Researcher: The site on the fibronectin type-III domain of human ephrin type-A receptor 4 mixes opposite charges and polar loops with aromatic side chains. How does an antibody Fv cover such a surface while making up for the water it displaces?

The target sequence: APSSIALVQAKEVTRYSVALAWLEPDRPNGVILEYEVKYYEKDQNERSYRIVRTAARNTDIKGLNPLTSYVFHVRARTAAGYGDFSEPLEVTTNTVPS

The starting Fv: VH: QVQLVQSGAEVKKPGASVKVSCKASGYTFKSYSMHWVRQAPGQGLEWMGYIWIQFNRTKYHQNFKDRVTMTRDTSISTAYMELSRLRSDDTAVYYCARDDLMSERVGAMDYWGQGTTVTVSS VL: DIVMSQSPSSLSASVGDRVTITCKSSQSLYDIYQGKNFLAWYQQKPGKSPKLLIYWASSLESGVPDRFSGSGSGTDFTLTISSLQPEDFATYYCQQASKGMTFGQGTKLEIK

Predicted complex (target, then binder):
Amino acid sequence: APSSIALVQAKEVTRYSVALAWLEPDRPNGVILEYEVKYYEKDQNERSYRIVRTAARNTDIKGLNPLTSYVFHVRARTAAGYGDFSEPLEVTTNTVPS
Amino acid sequence: QVQLVQSGAEVKKPGASVKVSCKASGYTFKSYSMHWVRQAPGQGLEWMGYIWIQFNRTKYHQNFKDRVTMTRDTSISTAYMELSRLRSDDTAVYYCARDDLMSERVGAMDYWGQGTTVTVSS
Amino acid sequence: DIVMSQSPSSLSASVGDRVTITCKSSQSLYDIYQGKNFLAWYQQKPGKSPKLLIYWASSLESGVPDRFSGSGSGTDFTLTISSLQPEDFATYYCQQASKGMTFGQGTKLEIK
């Protein structure tokens, strides 16, 4: 299975979205087939998470609430399965104009 | 054969602290969260909080957040709960229980430790 | 906290009876992203740890007899034992996992 992803970054943050990018695993241990992004609201139910899958090393997470803190994790998959999820990345979306 | 084995019974005086251990076996320890739940004599179940083993992140119930510390040692697959400034109403059986925070059994504790009786008396 | 109210607090029943226990939450437990209600049921016998029976309101835990079933959604949930067996005399708890965790006060099921 691939090693965990060492760095996940928020490249752009809006009121309703977060653009994420990340590095490949240091030890892929096979051909990377896809990445899985899990995210949820920080101070709410972590069990109420959403999933985005992509072959790319970036994705734009949309449909978020403004002025809300989210936690993001990313993992890679090979034919051998998923690696461990990355360290949490916490991002707060921008506020709405009043 | 998932197993959670807790440390033995403790007798403490008011004002002291207690640290209960919970050793896990039969599964990948870091893939689960560990919850702590207590039960006073003749009473129902009271959730105290959890530790997300992989990330060493904790969430405590408001009633305990000033007095409880949950930790783990992944090298020996053991979780710990420490409760400080003990009072007589902290007398209870303390349970550890696992939950898969990120999978199909989200929100339910499928395996529980045997319980650790903590008695707080002068 | 989300308040969980169980009914009844205790009941007496005979082997072979159909038993229904209800649980109400102060807030909806339905999660639109998972499409599930974060509601579980546990059985606890004296001196023993709780045992998981039902998760996601209606999913039967592995190894639990199919005489146990769960139903309900949102704020109203029911545990049913279709034909009571001698080993079913215990205390039953519902539990929410939508915001932290909260248990109902318990329902003691006694032999008549």

Modeller: It starts with salt bridges to target Arg47, Asp84 and Glu90, plus hydrogen bonds and aromatic packing. All structures and binding effects here are computed predictions, not laboratory measurements. H: and L: mark the binder's heavy and light chains, target residues have no prefix, and numbering is sequential along each chain.

Researcher: What does H:V106P do in CDR-H3?

Modeller: It is predicted to be helpful and becomes the baseline. Proline rests against Arg47 just as valine does. Elsewhere, H:Trp52 gains contact with His73, while H:Lys59 loses its hydrogen bond to the Gln44 backbone. The contacts give no clear explanation, though proline may stiffen the loop in a suitable shape.

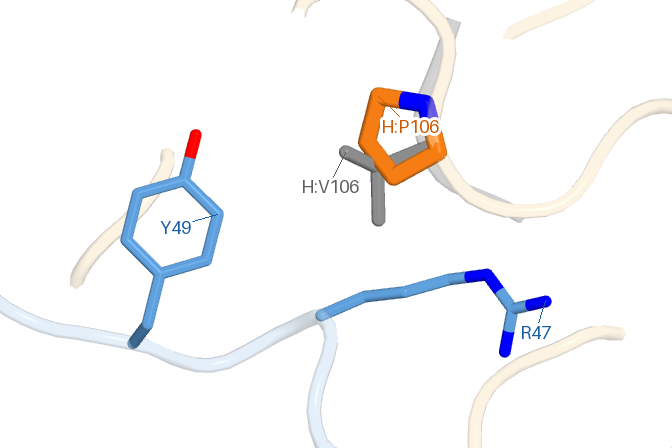
H:V106P is shown beside Arg47 and Tyr49, with the old side chain gray, the new one orange and target residues blue. Here and below, any dashes link polar atoms that lie close in one sampled model; some don't hold up in repeat predictions, and the text doesn't count them.

Researcher: And H:D99S, in the same loop?

Modeller: That is predicted to be very harmful. H:Asp99 forms a salt bridge with Arg47, and with serine the complex has no reliable modelled arrangement. A short, neutral hydroxyl probably cannot replace the carboxylate's charge.

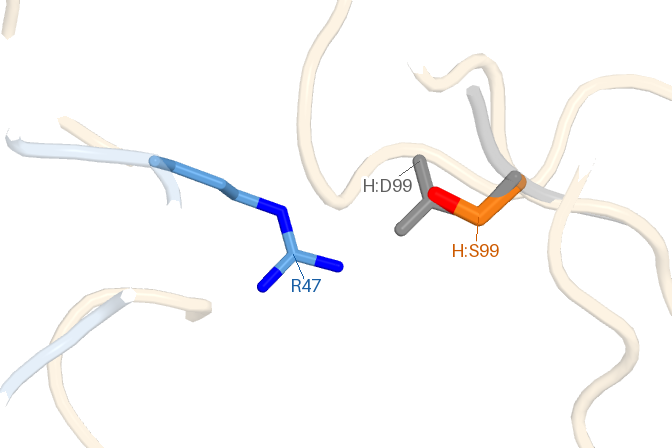
H:D99S is shown near Arg47, with the variant laid onto the baseline pose.

Researcher: What about H:D99G?

Modeller: Glycine, too, is predicted to be very harmful. It leaves no side chain to pair with Arg47, and the Fv's placement becomes uncertain, which again suggests that the negative charge matters.

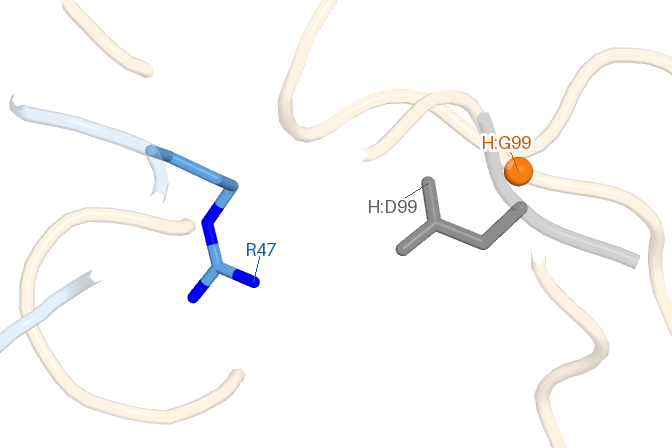
H:D99G is shown with Arg47.

Researcher: How does H:Y50F fare in CDR-H2?

Modeller: It is predicted to be harmful, so tyrosine stays. Phenylalanine still touches Glu46 but lacks the hydroxyl that hydrogen-bonds to it. That is the likely cost, and the return of the bond from H:Lys59 to the Gln44 backbone does not offset it.

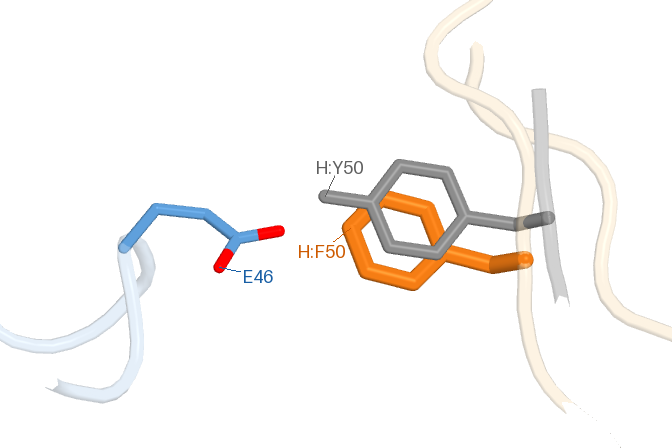
H:Y50F is shown with Glu46.

Researcher: What happens with L:F38H in CDR-L1?

Modeller: The prediction is that it is very harmful. L:Phe38 lies against Arg47, and histidine yields no dependable pose. A benzene ring offers arginine a broad, flat surface, which the smaller, more polar imidazole may fail to match.

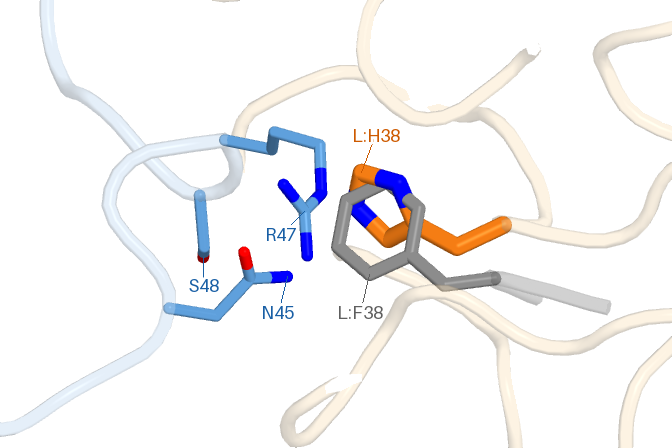
L:F38H is shown with Asn45, Arg47 and Ser48.

Researcher: And H:D99E?

Modeller: This mutation is predicted to be helpful and joins H:V106P in the baseline. Glutamate keeps the salt bridge and also packs against Arg47. The L:Ala97 backbone gains a hydrogen bond to that arginine, while H:Trp52 loses contact with His73. Set beside serine and glycine, this suggests that the position needs an acid and benefits from longer reach.

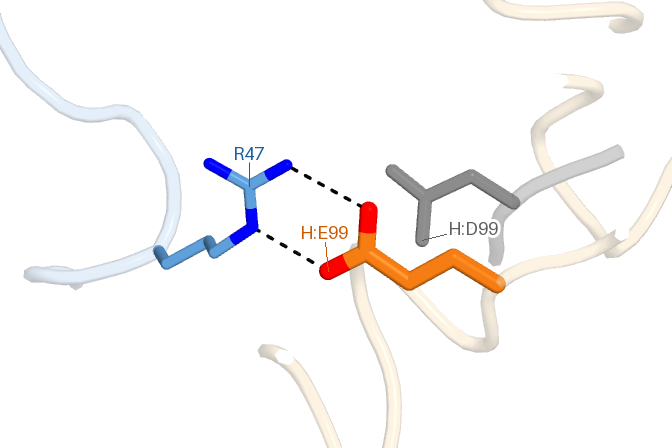
H:D99E is shown with Arg47.

Researcher: What comes of H:M34I/H:L101I/H:S103G/L:M101F?

Modeller: Together they are predicted to be helpful, and all four carry forward. In CDR-L3, L:Phe101 presses against Arg47, which methionine only grazes. In CDR-H3, H:Ile101 keeps leucine's contact with Arg47 but not Glu46, and H:Gly103 retains serine's backbone hydrogen bond to Tyr49. Neither H:Met34 nor H:Ile34 steadily touches the target.

H:Tyr50 now meets Arg47, H:Lys30 packs against Asp84, and the H:Met102 backbone bonds to Tyr49, although L:Ala97 loses its Arg47 contacts. A better enclosure of the arginine is plausible, but no single mutation can take the credit.

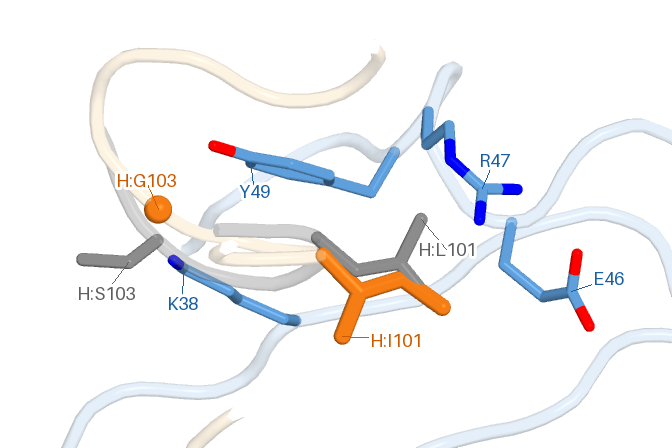
H:L101I/H:S103G is shown with Lys38, Glu46, Arg47 and Tyr49.

Researcher: How about H:R57M/L:Y33Q/L:A97S/L:F101Y?

Modeller: This variant is predicted to be very harmful. H:Met57 loses arginine's faint touch on Tyr40, while L:Gln33 keeps tyrosine's contact with Arg50 and adds Ser48. L:Tyr101 and the L:Ser97 backbone gain hydrogen bonds to Arg47, but H:Tyr50, H:Glu99 and H:Ile101 stop packing against it. The lost packing may outweigh the new bonds, though the mutations' effects are not separated here.

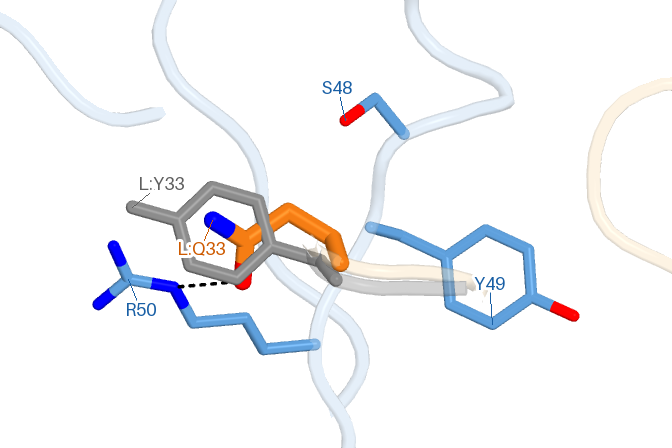
L:Y33Q is shown with Ser48, Tyr49 and Arg50.

Researcher: And H:S31N/H:K59Q/H:G103A/L:D31E?

Modeller: These are also predicted to be very harmful. Like the residues they replace, H:Asn31 only brushes Asp84, H:Gln59 has no steady partner, and L:Glu31 hydrogen-bonds to Ser48. However, H:Ala103 and H:Met102 lose their backbone bonds to Tyr49, and H:Lys30 loses packing against Asp84, while L:Gln34 gains a bond to Tyr49. CDR-H3 may shift, but alanine's bulk alone is a poor explanation, since serine at that position makes the bond.

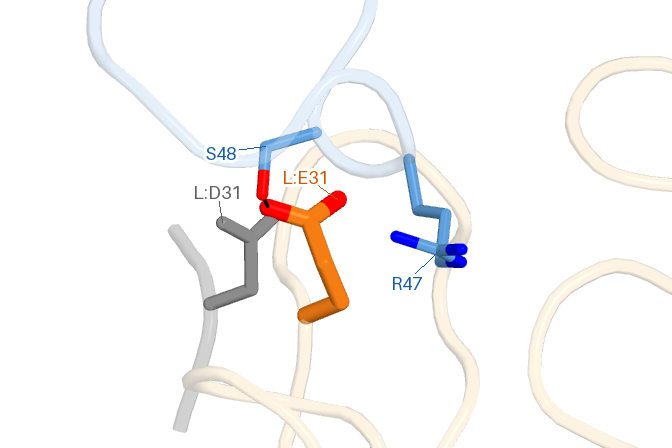
L:D31E is shown with Arg47 and Ser48.

Researcher: What does H:K59R do in CDR-H2?

Modeller: It is predicted to be harmless, with no real gain, so the baseline keeps lysine. Arginine forms a salt bridge with Glu46 where lysine has no lasting contact. The cost of drawing both charges out of water may cancel their attraction.

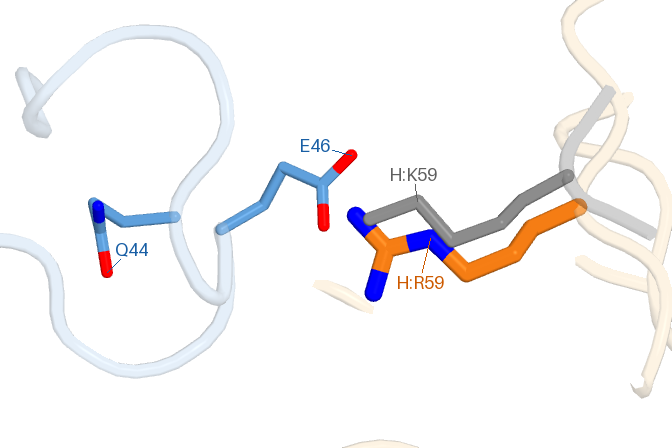
H:K59R is shown with Gln44 and Glu46.

Researcher: What about H:Y50R/H:M102A/H:P106Q/L:D31Y?

Modeller: The set is predicted to be very harmful, and no trustworthy pose emerges. In the baseline, H:Met102 lies against Lys38, Tyr40, Tyr49, His73 and Phe85, a patch alanine is probably too small to span. The variant also replaces H:Tyr50, bonded to Glu46, H:Pro106 beside Arg47, and L:Asp31, bonded to Ser48. Any of these changes could contribute.

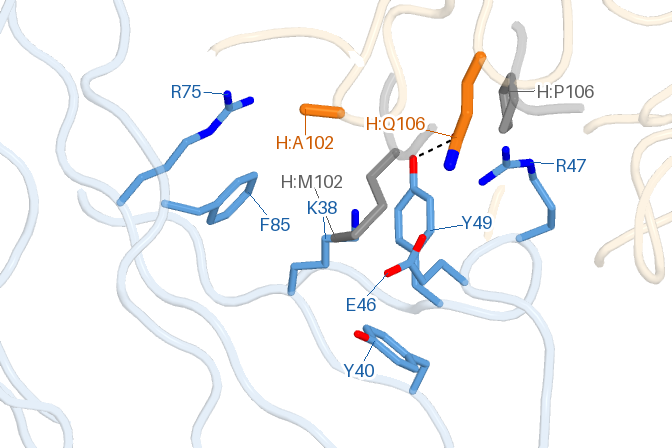
H:M102A/H:P106Q is shown with Lys38, Tyr40, Glu46, Arg47, Tyr49, Arg75 and Phe85.

Researcher: How does H:H35N/H:W52R/L:Y33E/L:Q34I fare?

Modeller: It is predicted to be very harmful. H:Arg52 and L:Glu33 add salt bridges to Glu46 and Arg50, respectively, where the aromatic rings simply pack. L:Ile34 still touches Tyr49 but cannot make glutamine's hydrogen bonds to the Arg47 and Tyr49 backbone. H:Asn35, like histidine, hardly reaches Arg47.

H:Ile101 gains contact with Glu46, but H:Tyr50 loses its packing against Arg47, H:Lys30 its packing against Asp84, and H:Met102 its bond to Tyr49. The added charge pairs apparently cannot repay the combined losses.

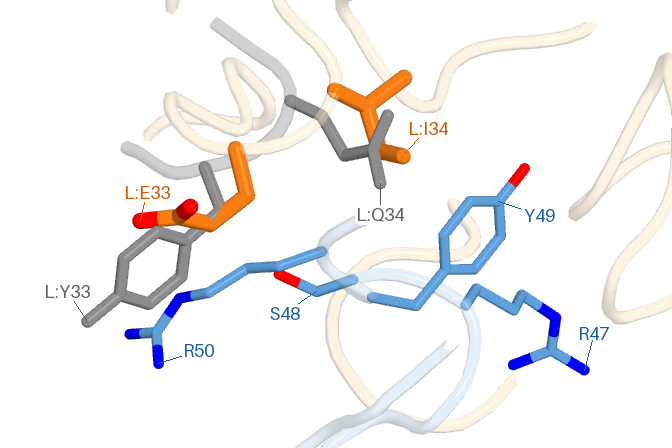
L:Y33E/L:Q34I is shown with Arg47, Ser48, Tyr49 and Arg50.

Researcher: And H:Q54L/H:G103S/H:P106K/L:A97S?

Modeller: The combination is predicted to be very harmful and leaves the docking uncertain. Leucine cannot reproduce the hydrogen bond from H:Gln54 to the Phe85 backbone, and lysine puts a positive charge where H:Pro106 meets Arg47. Both are plausible causes, though neither is isolated. The serines replace residues that bond through their backbones, H:Gly103 to Tyr49 and L:Ala97 to Asn45, which serine could also do.

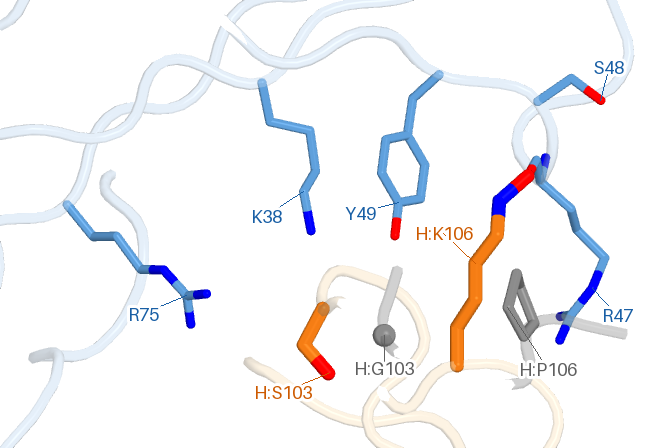
H:G103S/H:P106K is shown with Lys38, Arg47, Ser48, Tyr49 and Arg75.

Researcher: What does L:F101Y do alone?

Modeller: By itself it is predicted to be very harmful. The ring still meets Arg47 and its new hydroxyl bonds to it, as does the L:Ala97 backbone. H:Lys59 regains Gln44 and H:Ile101 touches Glu46. Yet H:Tyr50 and H:Glu99 stop packing against Arg47, and H:Lys30 against Asp84. Those Arg47 losses also occur in the earlier variant carrying this tyrosine, suggesting that the hydroxyl disturbs the arginine's fit against the heavy chain.

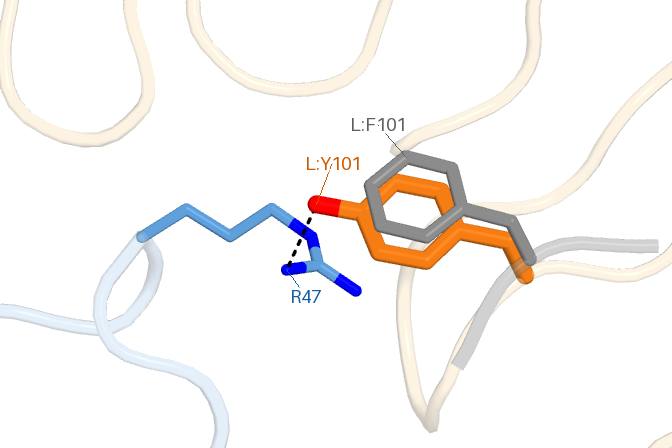
L:F101Y is shown with Arg47.

Researcher: What about H:G103A/L:Y33N/L:A97Y/L:F101V?

Modeller: Taken together, they are predicted to be very harmful, with no well-defined complex. Asparagine and valine remove the rings that meet Arg50 and Arg47. Tyrosine adds bulk where L:Ala97 bonds to Asn45, and alanine replaces the glycine bonded to Tyr49. Without a pose, the cause stays unresolved.

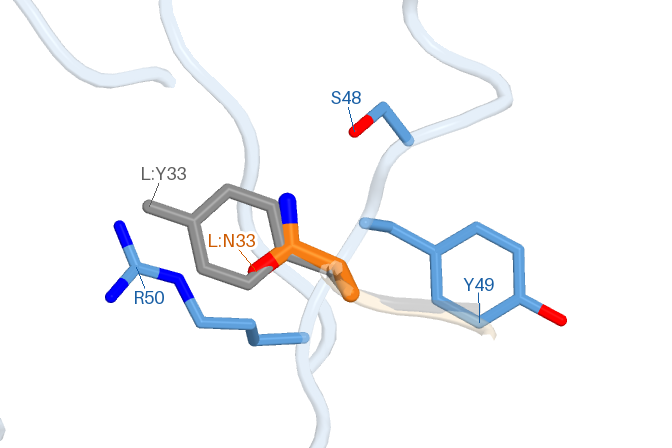
L:Y33N is shown with Ser48, Tyr49 and Arg50, with the variant laid onto the baseline pose.

Researcher: And H:I101D in CDR-H3?

Modeller: Aspartate is predicted to be harmful, so isoleucine stays. A nonpolar contact with Arg47 gives way to a negative charge near Glu46, and H:Met102 loses its backbone bond to Tyr49. Repulsion between the acids is the likely reason.

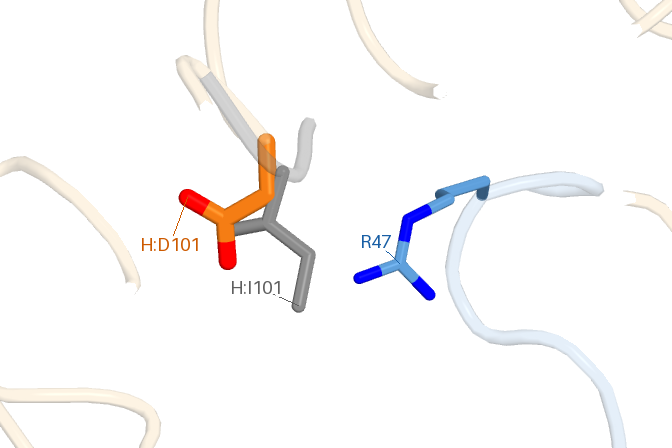
H:I101D is shown with Arg47.

Researcher: Which design is best overall?

Modeller: It carries H:M34I/H:D99E/H:L101I/H:S103G/H:V106P/L:M101F. Its predicted binding is far better than the starting design's, and its interface is modelled with confidence.

Its sequence: VH: QVQLVQSGAEVKKPGASVKVSCKASGYTFKSYSIHWVRQAPGQGLEWMGYIWIQFNRTKYHQNFKDRVTMTRDTSISTAYMELSRLRSDDTAVYYCAREDIMGERPGAMDYWGQGTTVTVSS VL: DIVMSQSPSSLSASVGDRVTITCKSSQSLYDIYQGKNFLAWYQQKPGKSPKLLIYWASSLESGVPDRFSGSGSGTDFTLTISSLQPEDFATYYCQQASKGFTFGQGTKLEIK

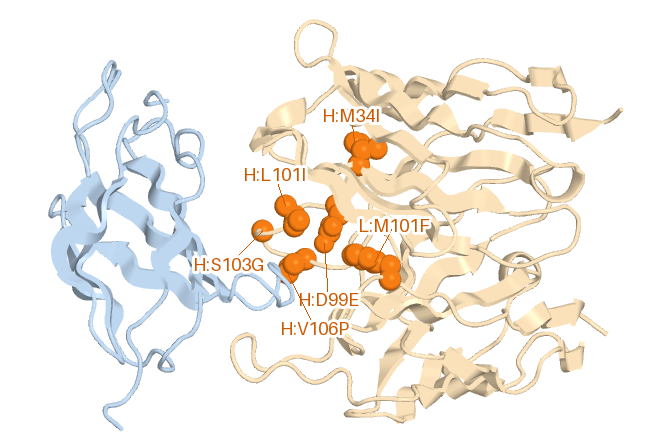
The whole final complex shows the target in pale blue, the binder in pale orange and side chains that differ from the start as orange spheres.

Researcher: What does this target want from a binder?

Modeller: Above all, the predictions favor a fitted pocket for Arg47. That means an acid, preferably H:Glu99, phenyl rings at L:Phe38 and L:Phe101, and nonpolar packing from H:Ile101 and H:Pro106. Beside it, Glu46 prefers the hydroxyl of H:Tyr50.

The favored design also holds Tyr49 through L:Gln34 and the CDR-H3 backbone, spreads H:Met102 and H:Phe55 over the region around His73, and rests L:Tyr33 on Arg50. Polar partners complete it: L:Asp31 for Ser48, H:Gln54 for the Phe85 backbone and H:Lys30 for Asp84. No variant isolates these positions, so their needs are less certain.

The predictions argue against removing the acid that pairs with Arg47, making the pocket's phenylalanines more polar, or placing a negative charge near Glu46. They give little reason to add a hydrogen bond or salt bridge at the expense of packing around Arg47.